User: An arginine sits on a loop of the CheY response regulator receiver domain protein from Pararhodospirillum photometricum. How does this antibody Fv meet it?

Target: MHRSTLTLPLCLEALMAQILLVDDVRLVRATLAKFLASVGHEVAQTDSVAAALNHVESHPVHLVITDLWMPEADGRTLIRTLAQRRPRLPVIAITGGSPGITETDSLEVALAAGAVSVLMKPVTRQDLLGAVDQALCSVRESAAR

Starting design: VH: QVQLVQSGAEVKKPGSSVKVSCKASGGTFGNDELSWVRQAPGQGLEWMGSIVLNSGATNYAQKFQGRVTITADESTSTAYMELSSLRSEDTAVYYCARTSRSGETHWGQGTLVTVSS VL: DIQMTQSPSSVSASVGDRVTITCRASQGILFYLNWYQQKPGKAPKLLIYAAVRLASGVPSRFSGSGSGTDFTLTISSLQPEDFATYYCQQDTFKSTFGQGTKVEIK

Co-folded model of the target and the binder:
């Protein structure tokens, strides 16, 4: 059996999703948004948990990408709240760590809150787009089961 | 497996409210969603709103915002839809539908609500 | 709200015909598209979910395709029990249904 050739048609085609990007650092947010837009995704940007939740309640969103540790916003709260309100909405966490918290601890915290995957800063274009494809494909594969 | 049994038909006067129940069996609440969909005579399907069964989080169609309330009672495995300020154009069959995490959906038998003066 | 437009509104067809019904979303819905069959006096029955997935117990003559905004339900060889009304439904956020397509015997 060769599992690698069973990619679903949607995963092979351009998945043009509506993505919500949450990060308080404007330059990082703008850079990641450009990567996502380069393959046709529509990207909304917010810099707080409150704005992100309001956006999800007002607009169709297929994927959320959030920084885990923000000075004035708790990405864990966002992830946990979305798991309760929109359980089929995948969330990717991004982290560079936080004082006193290791990369391993950040990974465990994000997954425990409900993130489907975690990206470590600095995030390359290839890693970001690969994680997005995997997140959207995993939702499709879960729906198939 | 999953079975949804709805309350019986009702006749209501304009301006009143109706509360339709939907009892679920099979499986746990989990992260399943339960939706309410109505169909007026000779018309198509119209989504009214939903509730995530384990968290109680609701989402309503704009058209029904302010008139519809969807609730769930975990102890009885029953969801409810209450529609207030009834008008004759609210005459319809009201369905509940339960959607699993995978996206598979099972429907109740429907409840006819007739609003007549 | 995301508008779902089905085409055609009705089809007159014979047993054995290939029937194609389309559904267009006013904005991208990825693969969050379901197809339902409904016969008079009955609740809708799920045929296809996630745009392409056959629901349990549904015959293989039914198939779904598409992603993004344009979706298709195909009945490869129409059977007598397939005369019904078909609905698409987007299920991303505040769900909406298409207006329906009635498949009638010619």
């Amino acid at each position: 059996m060769h599992r690698s050739t069973l990619t679903l048609p949607l995963c092979l085609e351009a998945l043009m999703a509506q993505i919500l990007l949450v990060d308080d650092v404007r330059l990082v947010r703008a850079t990641l948004a450009k990567f996502l837009a380069s393959v046709g995704h529509e990207v909304a940007q917010t810099d707080s948990v409150a704005a992100a939740l309001n956006h999800v309640e007002s607009h169709p969103v297929h994927l959320v990408i959030t920084d885990l540790w923000m000075p004035e916003a708790d990405g864990r709260t966002l992830i946990r709240t979305l798991a309760q309100r929109r359980p089929r909405l995948p969330v990717i966490a991004i982290t560079g760590g936080s004082p006193g918290i290791t990369e391993t601890d950040s990974l465990e915290v994000a997954l425990a809150a409900g993130a489907v995957s975690v990206l470590m800063k600095p995030v390359t274009r290839q890693d970001l787009l690969g994680a997005v494809d995997q997140a959207l494909c995993s939702v499709r594969e879960s729906a198939a089961r | 497996q999953v079975q949804l049994v709805q309350s019986g038909a009702e006749v209501k006067k304009p301006g009143s409210s109706v509360k339709v129940s939907c009892k679920a069996s099979g499986g746990t609440f989990g992260n399943d969603e339960l939706s309410w969909v109505r169909q007026a005579p000779g018309q198509g399907l119209e989504w009214m709103g939903s509730i995530v069964l384990n968290s109680g989080a609701t989402n309503y169609a704009q058209k029904f915002q302010g008139r519809v309330t969807i609730t769930a009672d975990e102890s009885t495995s029953t969801a409810y839809m209450e529609l207030s300020s009834l008008r004759s154009e609210d005459t319809a069959v009201y369905y509940c539908a339960r959607t699993s995490r995978s996206g598979e959906t099972h429907w109740g038998q429907g409840t006819l609500v007739t609003v007549s003066s | 709200d995301i508008q779902m437009t089905q085409s055609p509104s009705s089809v007159s067809a014979s047993v054995g015909d290939r029937v194609t019904i389309t559904c267009r979303a006013s904005q991208g819905i990825l693969f969050y598209l379901n197809w339902y069959q409904q016969k008079p006096g009955k609740a809708p029955k799920l045929l296809i979910y996630a745009a392409v997935r056959l629901a349990s117990g549904v015959p293989s003559r039914f198939s779904g395709s598409g992603s993004g905004t344009d979706f298709t339900l195909t009945i490869s060889s129409l059977q007598p029990e397939d005369f019904a009304t078909y609905y698409c439904q987007q299920d991303t956020f505040k769900s909406t249904f298409g207006q329906g397509t009635k498949v009638e015997i010619k």

Reply: Nothing here is measured: structures and binding outcomes alike are computed. Numbering is sequential along each chain, with HC and LC marking the antibody's heavy and light chains. The arginine, target Arg88, forms salt bridges with HC Glu33 and LC Asp91. The antibody also covers neighboring loops and helices.

User: What does HC R101L do in the first round?

Reply: It ranks far worse than the start, which remains the incumbent. HC Arg101, in CDR-H3, only grazes target Arg88, yet with leucine the model finds no reliable pose. That faint contact doesn't explain the drop.

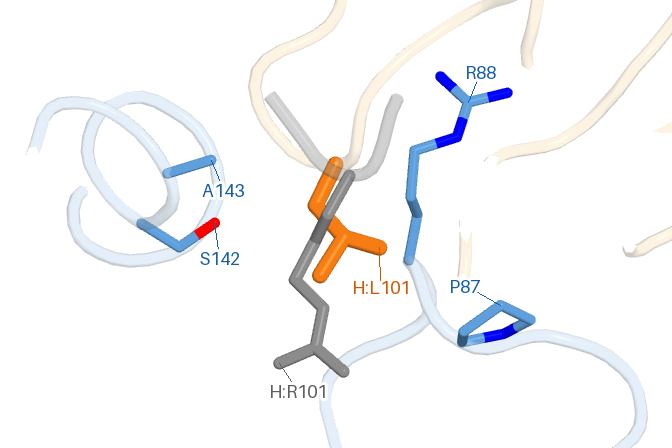
HC R101L near target Pro87 and Arg88, with the old side chain gray, the new one orange and target residues blue. Here and below, any dashes link polar atoms that lie close in one sampled model; some don't hold up in repeat predictions, and the text doesn't count them.

User: And LC T92L?

Reply: The calculation strongly disfavors it. LC Thr92, in CDR-L3, hydrogen-bonds through its backbone to target Arg86, while the mutant cannot be placed with confidence. Leucine has the same backbone, so its bulk or missing hydroxyl may be responsible.

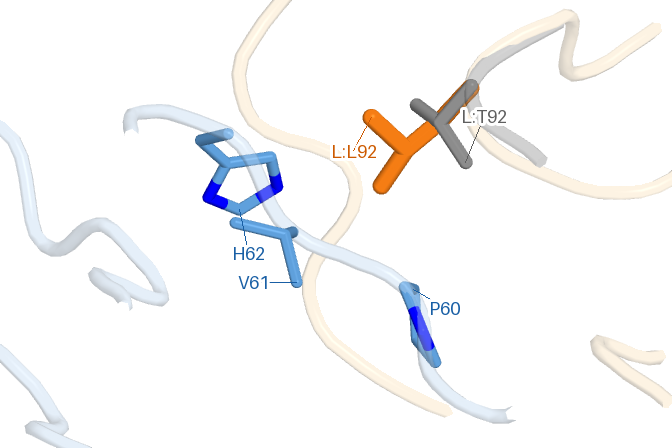
LC T92L beside target Pro60, Val61 and His62.

User: What about LC S95Y?

Reply: It is predicted to bind better and becomes the incumbent. Serine at this CDR-L3 position has no stable target contact, whereas tyrosine just reaches target Arg88. The longer side chain may help enclose the arginine.

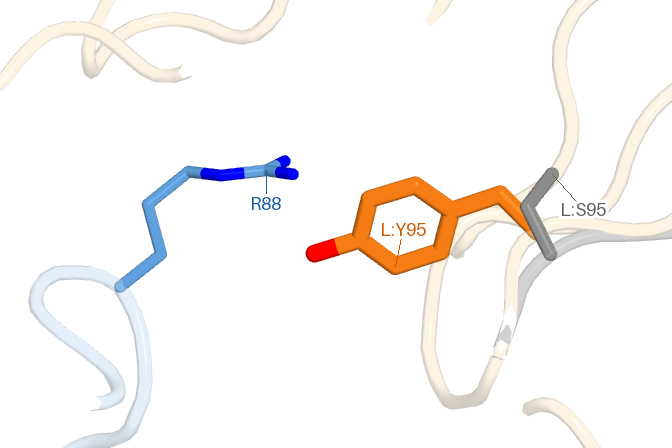
LC S95Y with target Arg88.

User: How do HC N31P and LC L30N fare together?

Reply: They rank about level with the incumbent and aren't kept. In CDR-H1, proline brushes target Pro87 as asparagine does. In CDR-L1, leucine packs against target Leu15, Ala17 and His62, while asparagine keeps His62 and hydrogen-bonds to the Met16 backbone. Other contacts come and go, so gains may offset losses.

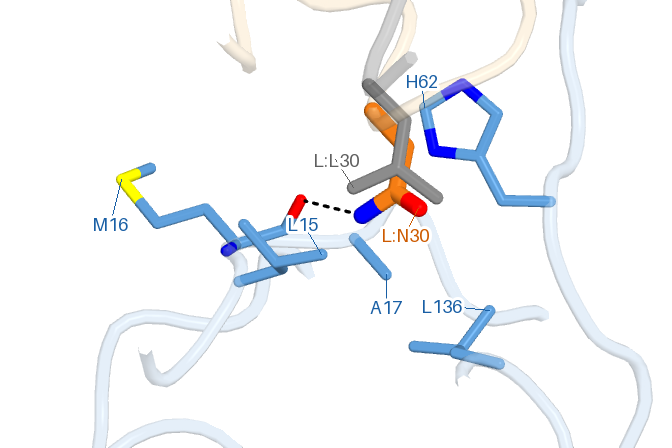
LC L30N among target Leu15, Met16, Ala17 and His62.

User: What happens with HC G103K?

Reply: The design is far less likely to bind, by the model. HC Gly103, in CDR-H3, lightly touches target Arg88, and lysine leaves no dependable pose. A long, positive side chain could crowd and repel the arginine.

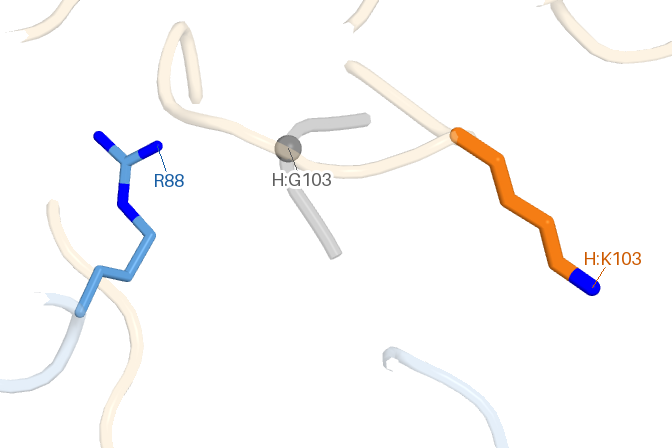
HC G103K laid onto the earlier design's pose, beside target Arg88.

User: And HC T99L with LC I29L?

Reply: The pair is comparable by the score, so the incumbent stays. HC Leu99 packs against target Arg88, which threonine only skims, and LC residue 29 stays marginal to target His62. Target Arg88 gains a hydrogen bond from the LC Asp91 backbone but loses its salt bridge to HC Glu33, possibly an even trade.

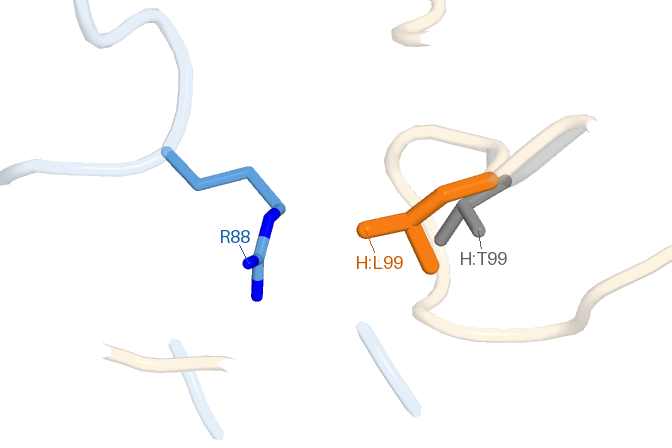
HC T99L next to target Arg88.

User: What does HC N31G do?

Reply: Predicted binding is essentially unchanged, and the mutation is dropped. Glycine, like asparagine, hardly meets target Pro87, suggesting this side chain contributes little.

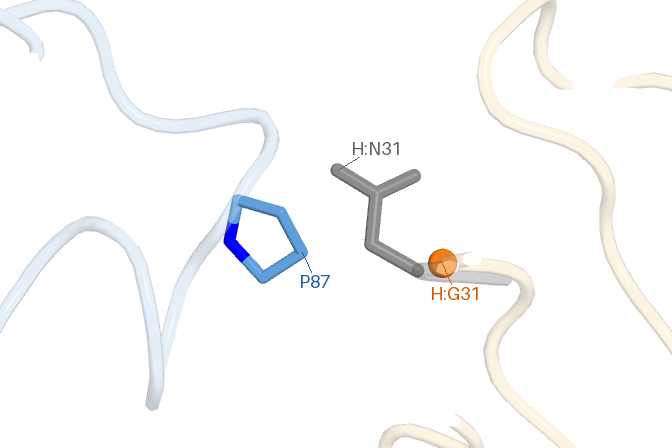
HC N31G near target Pro87.

User: How about HC A57Y?

Reply: The calculation favors it, and it carries forward. Alanine and tyrosine at this CDR-H2 position both rest against target Arg85. The ring probably offers a broader surface for the arginine's long chain and flat, charged tip.

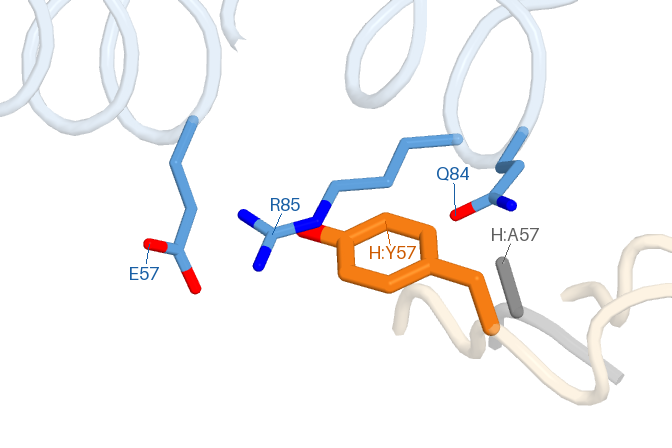
HC A57Y with target Glu57, Gln84 and Arg85.

User: What comes of LC I29V plus LC Y32W?

Reply: They rank about the same as the incumbent, which stands. Both lie in CDR-L1. Valine, like isoleucine, grazes target His62. Tyrosine packs against target His62 and Val139, while the larger tryptophan keeps only Val139.

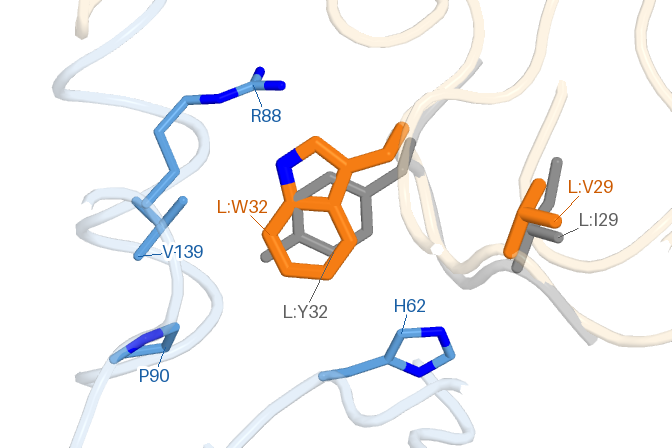
LC Y32W and LC I29V near target His62, Arg88 and Val139.

User: And LC I29V alone?

Reply: It is level by the score and isn't kept. The contact with target His62 stays faint. This suggests LC Y32W is also roughly neutral in the previous round.

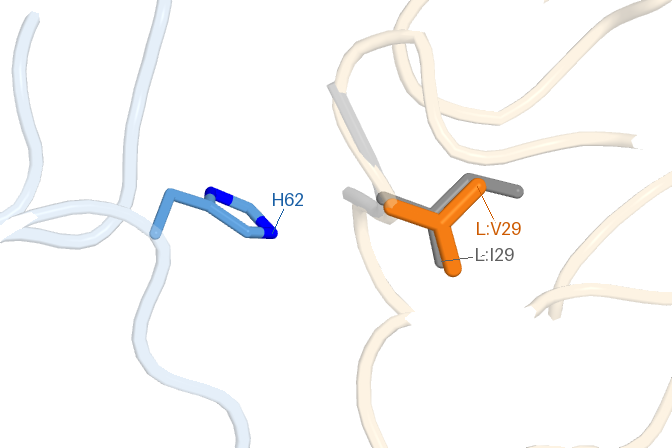
LC I29V beside target His62.

User: What does HC Y57S do?

Reply: It is predicted to bind worse, so tyrosine stays. Serine still lies against target Arg85, but HC Ser102 loses its packing with target Ala143. With both alanine and serine trailing tyrosine, a large ring seems to suit this spot.

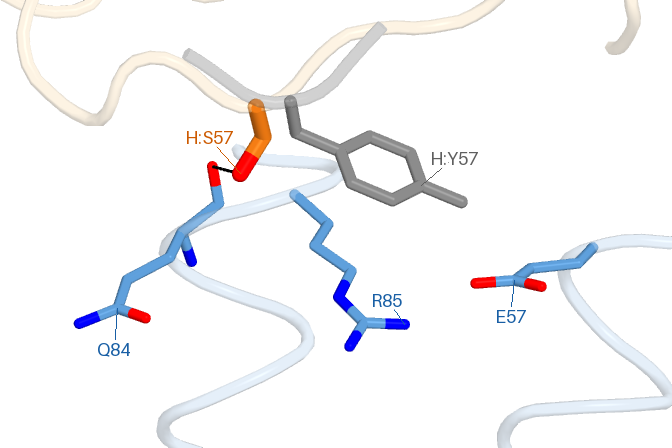
HC Y57S with target Glu57, Gln84 and Arg85.

User: How about LC R53H with LC F93S?

Reply: The pair is inferior by the score. In CDR-L2, histidine keeps arginine's hydrogen bond to the target Arg140 backbone and adds packing there. In CDR-L3, serine gives up phenylalanine's contacts with target Glu57, Ser58, His59 and Pro60, and LC Thr92 loses a hydrogen bond to target His62. The missing phenyl ring is the likelier cause, though neither mutation is tested alone.

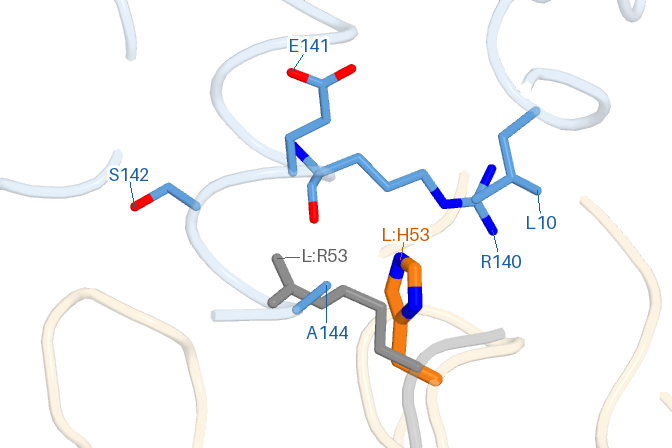
LC R53H near target Arg140, Glu141 and Ala144.

User: And LC Y32W with LC D91L?

Reply: This pair ranks better and becomes the incumbent. Tryptophan packs against target Arg88 and Val139, where tyrosine meets His62 and Val139. In CDR-L3, LC Leu91 replaces aspartate's salt bridge to target Arg88 with a backbone hydrogen bond. LC Tyr95 now hydrogen-bonds to that arginine too, and LC Thr92 settles against target Pro60 and His62. Packing and hydrogen bonds may outweigh the lost charge pair, but LC D91L is never isolated, so the credit belongs to the combination.

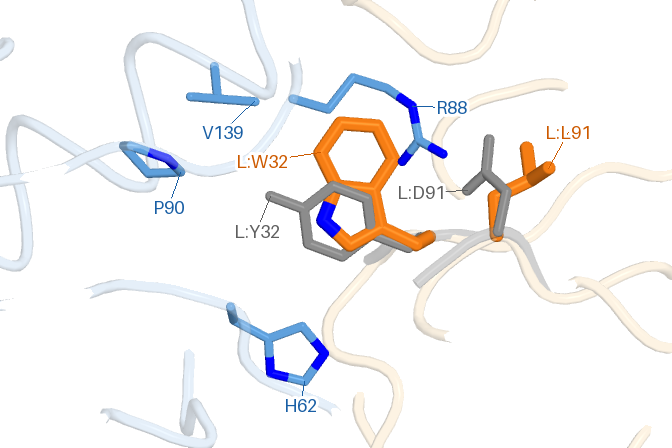
LC Y32W and LC D91L near target His62, Arg88 and Val139.

User: What happens with LC L91W?

Reply: Predicted binding is far worse. Tryptophan packs against target Arg88 and Val139 in place of leucine's backbone hydrogen bond. Among other shifts, LC Trp32 comes off target Arg88 and LC Thr92 off target Pro60. The bulky ring probably displaces its neighbors.

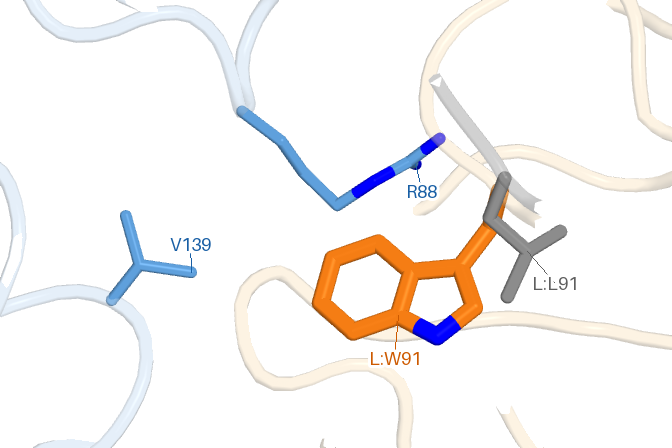
LC L91W with target Arg88 and Val139.

User: What about LC R53F?

Reply: The calculation has no clear preference, so arginine stays. Its salt bridge to target Glu141 gives way to phenylalanine packing against target Arg140, Ala143 and Ala144, while LC Tyr49 gains a hydrogen bond to the target Ala143 backbone. These may balance out.

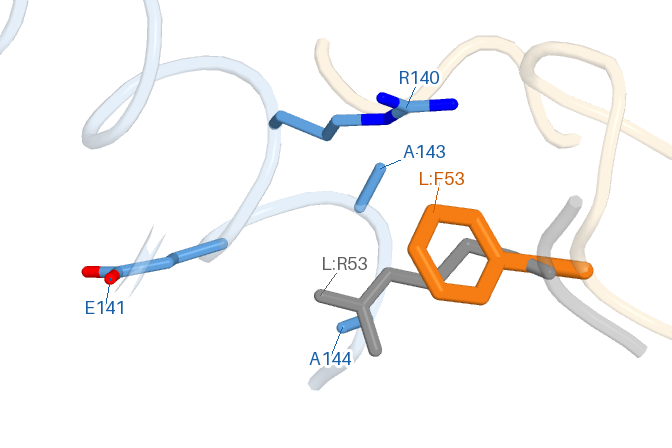
LC R53F among target Arg140, Glu141, Ala143 and Ala144.

User: And LC R53V?

Reply: It is about as likely to bind, by the model, and isn't adopted. Valine loses the salt bridge to target Glu141 and scarcely reaches target Arg140, so that bridge appears dispensable.

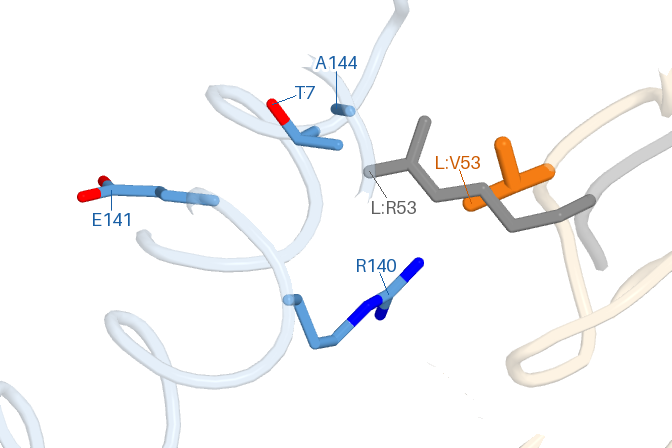
LC R53V near target Arg140, Glu141 and Ala144.

User: How do HC R101L and LC Q27M fare together?

Reply: They rank about even with the incumbent, which holds. Leucine packs against target Pro87 and Arg88, which arginine only brushes. In CDR-L1, methionine firms up glutamine's light touch on target Pro60, while LC Gly28 loses its backbone hydrogen bond to target Gln18. HC R101L ranks far worse in the first round, so its effect seems to depend on the surrounding mutations.

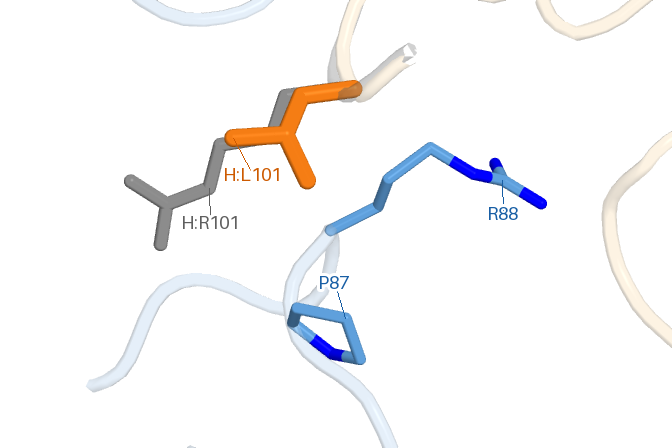
HC R101L beside target Pro87 and Arg88.

User: Which design is best overall?

Reply: The one carrying HC A57Y with LC Y32W, D91L and S95Y. It is predicted to bind far better than the start, with a confidently modelled interface.

Final design: VH: QVQLVQSGAEVKKPGSSVKVSCKASGGTFGNDELSWVRQAPGQGLEWMGSIVLNSGYTNYAQKFQGRVTITADESTSTAYMELSSLRSEDTAVYYCARTSRSGETHWGQGTLVTVSS VL: DIQMTQSPSSVSASVGDRVTITCRASQGILFWLNWYQQKPGKAPKLLIYAAVRLASGVPSRFSGSGSGTDFTLTISSLQPEDFATYYCQQLTFKYTFGQGTKVEIK

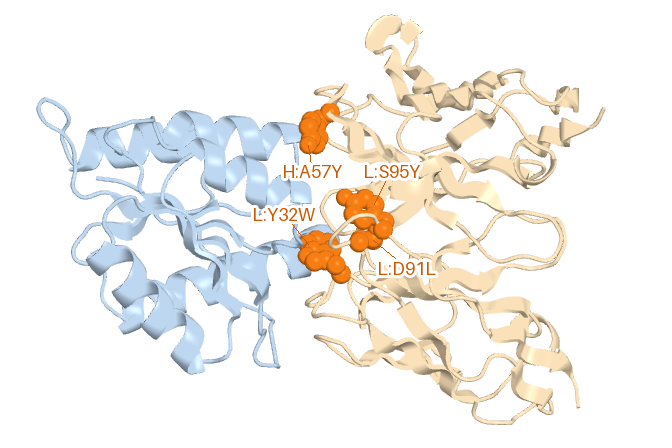
The whole final complex, with the target pale blue, the binder pale orange and side chains that differ from the start as orange spheres.

User: What does this target want from a binder?

Reply: The predictions favor surrounding target Arg88 with mixed chemistry: an acid at HC Glu33, an aromatic face at LC Trp32, a hydrogen-bonding tyrosine at LC Tyr95, and a backbone hydrogen bond from the medium-sized, nonpolar LC Leu91. On the flanks they favor a large ring at HC Tyr57 against target Arg85, a small polar residue at LC Thr92 beside target Pro60 and His62, and probably the ring of LC Phe93 across target Glu57 to Pro60.

HC position 31 and LC positions 29 and 53 appear tolerant. The predictions disfavor lysine at HC 103, tryptophan at LC 91, leucine at LC 92 and small residues at HC 57, while leucine at HC 101 is a risk that depends on context.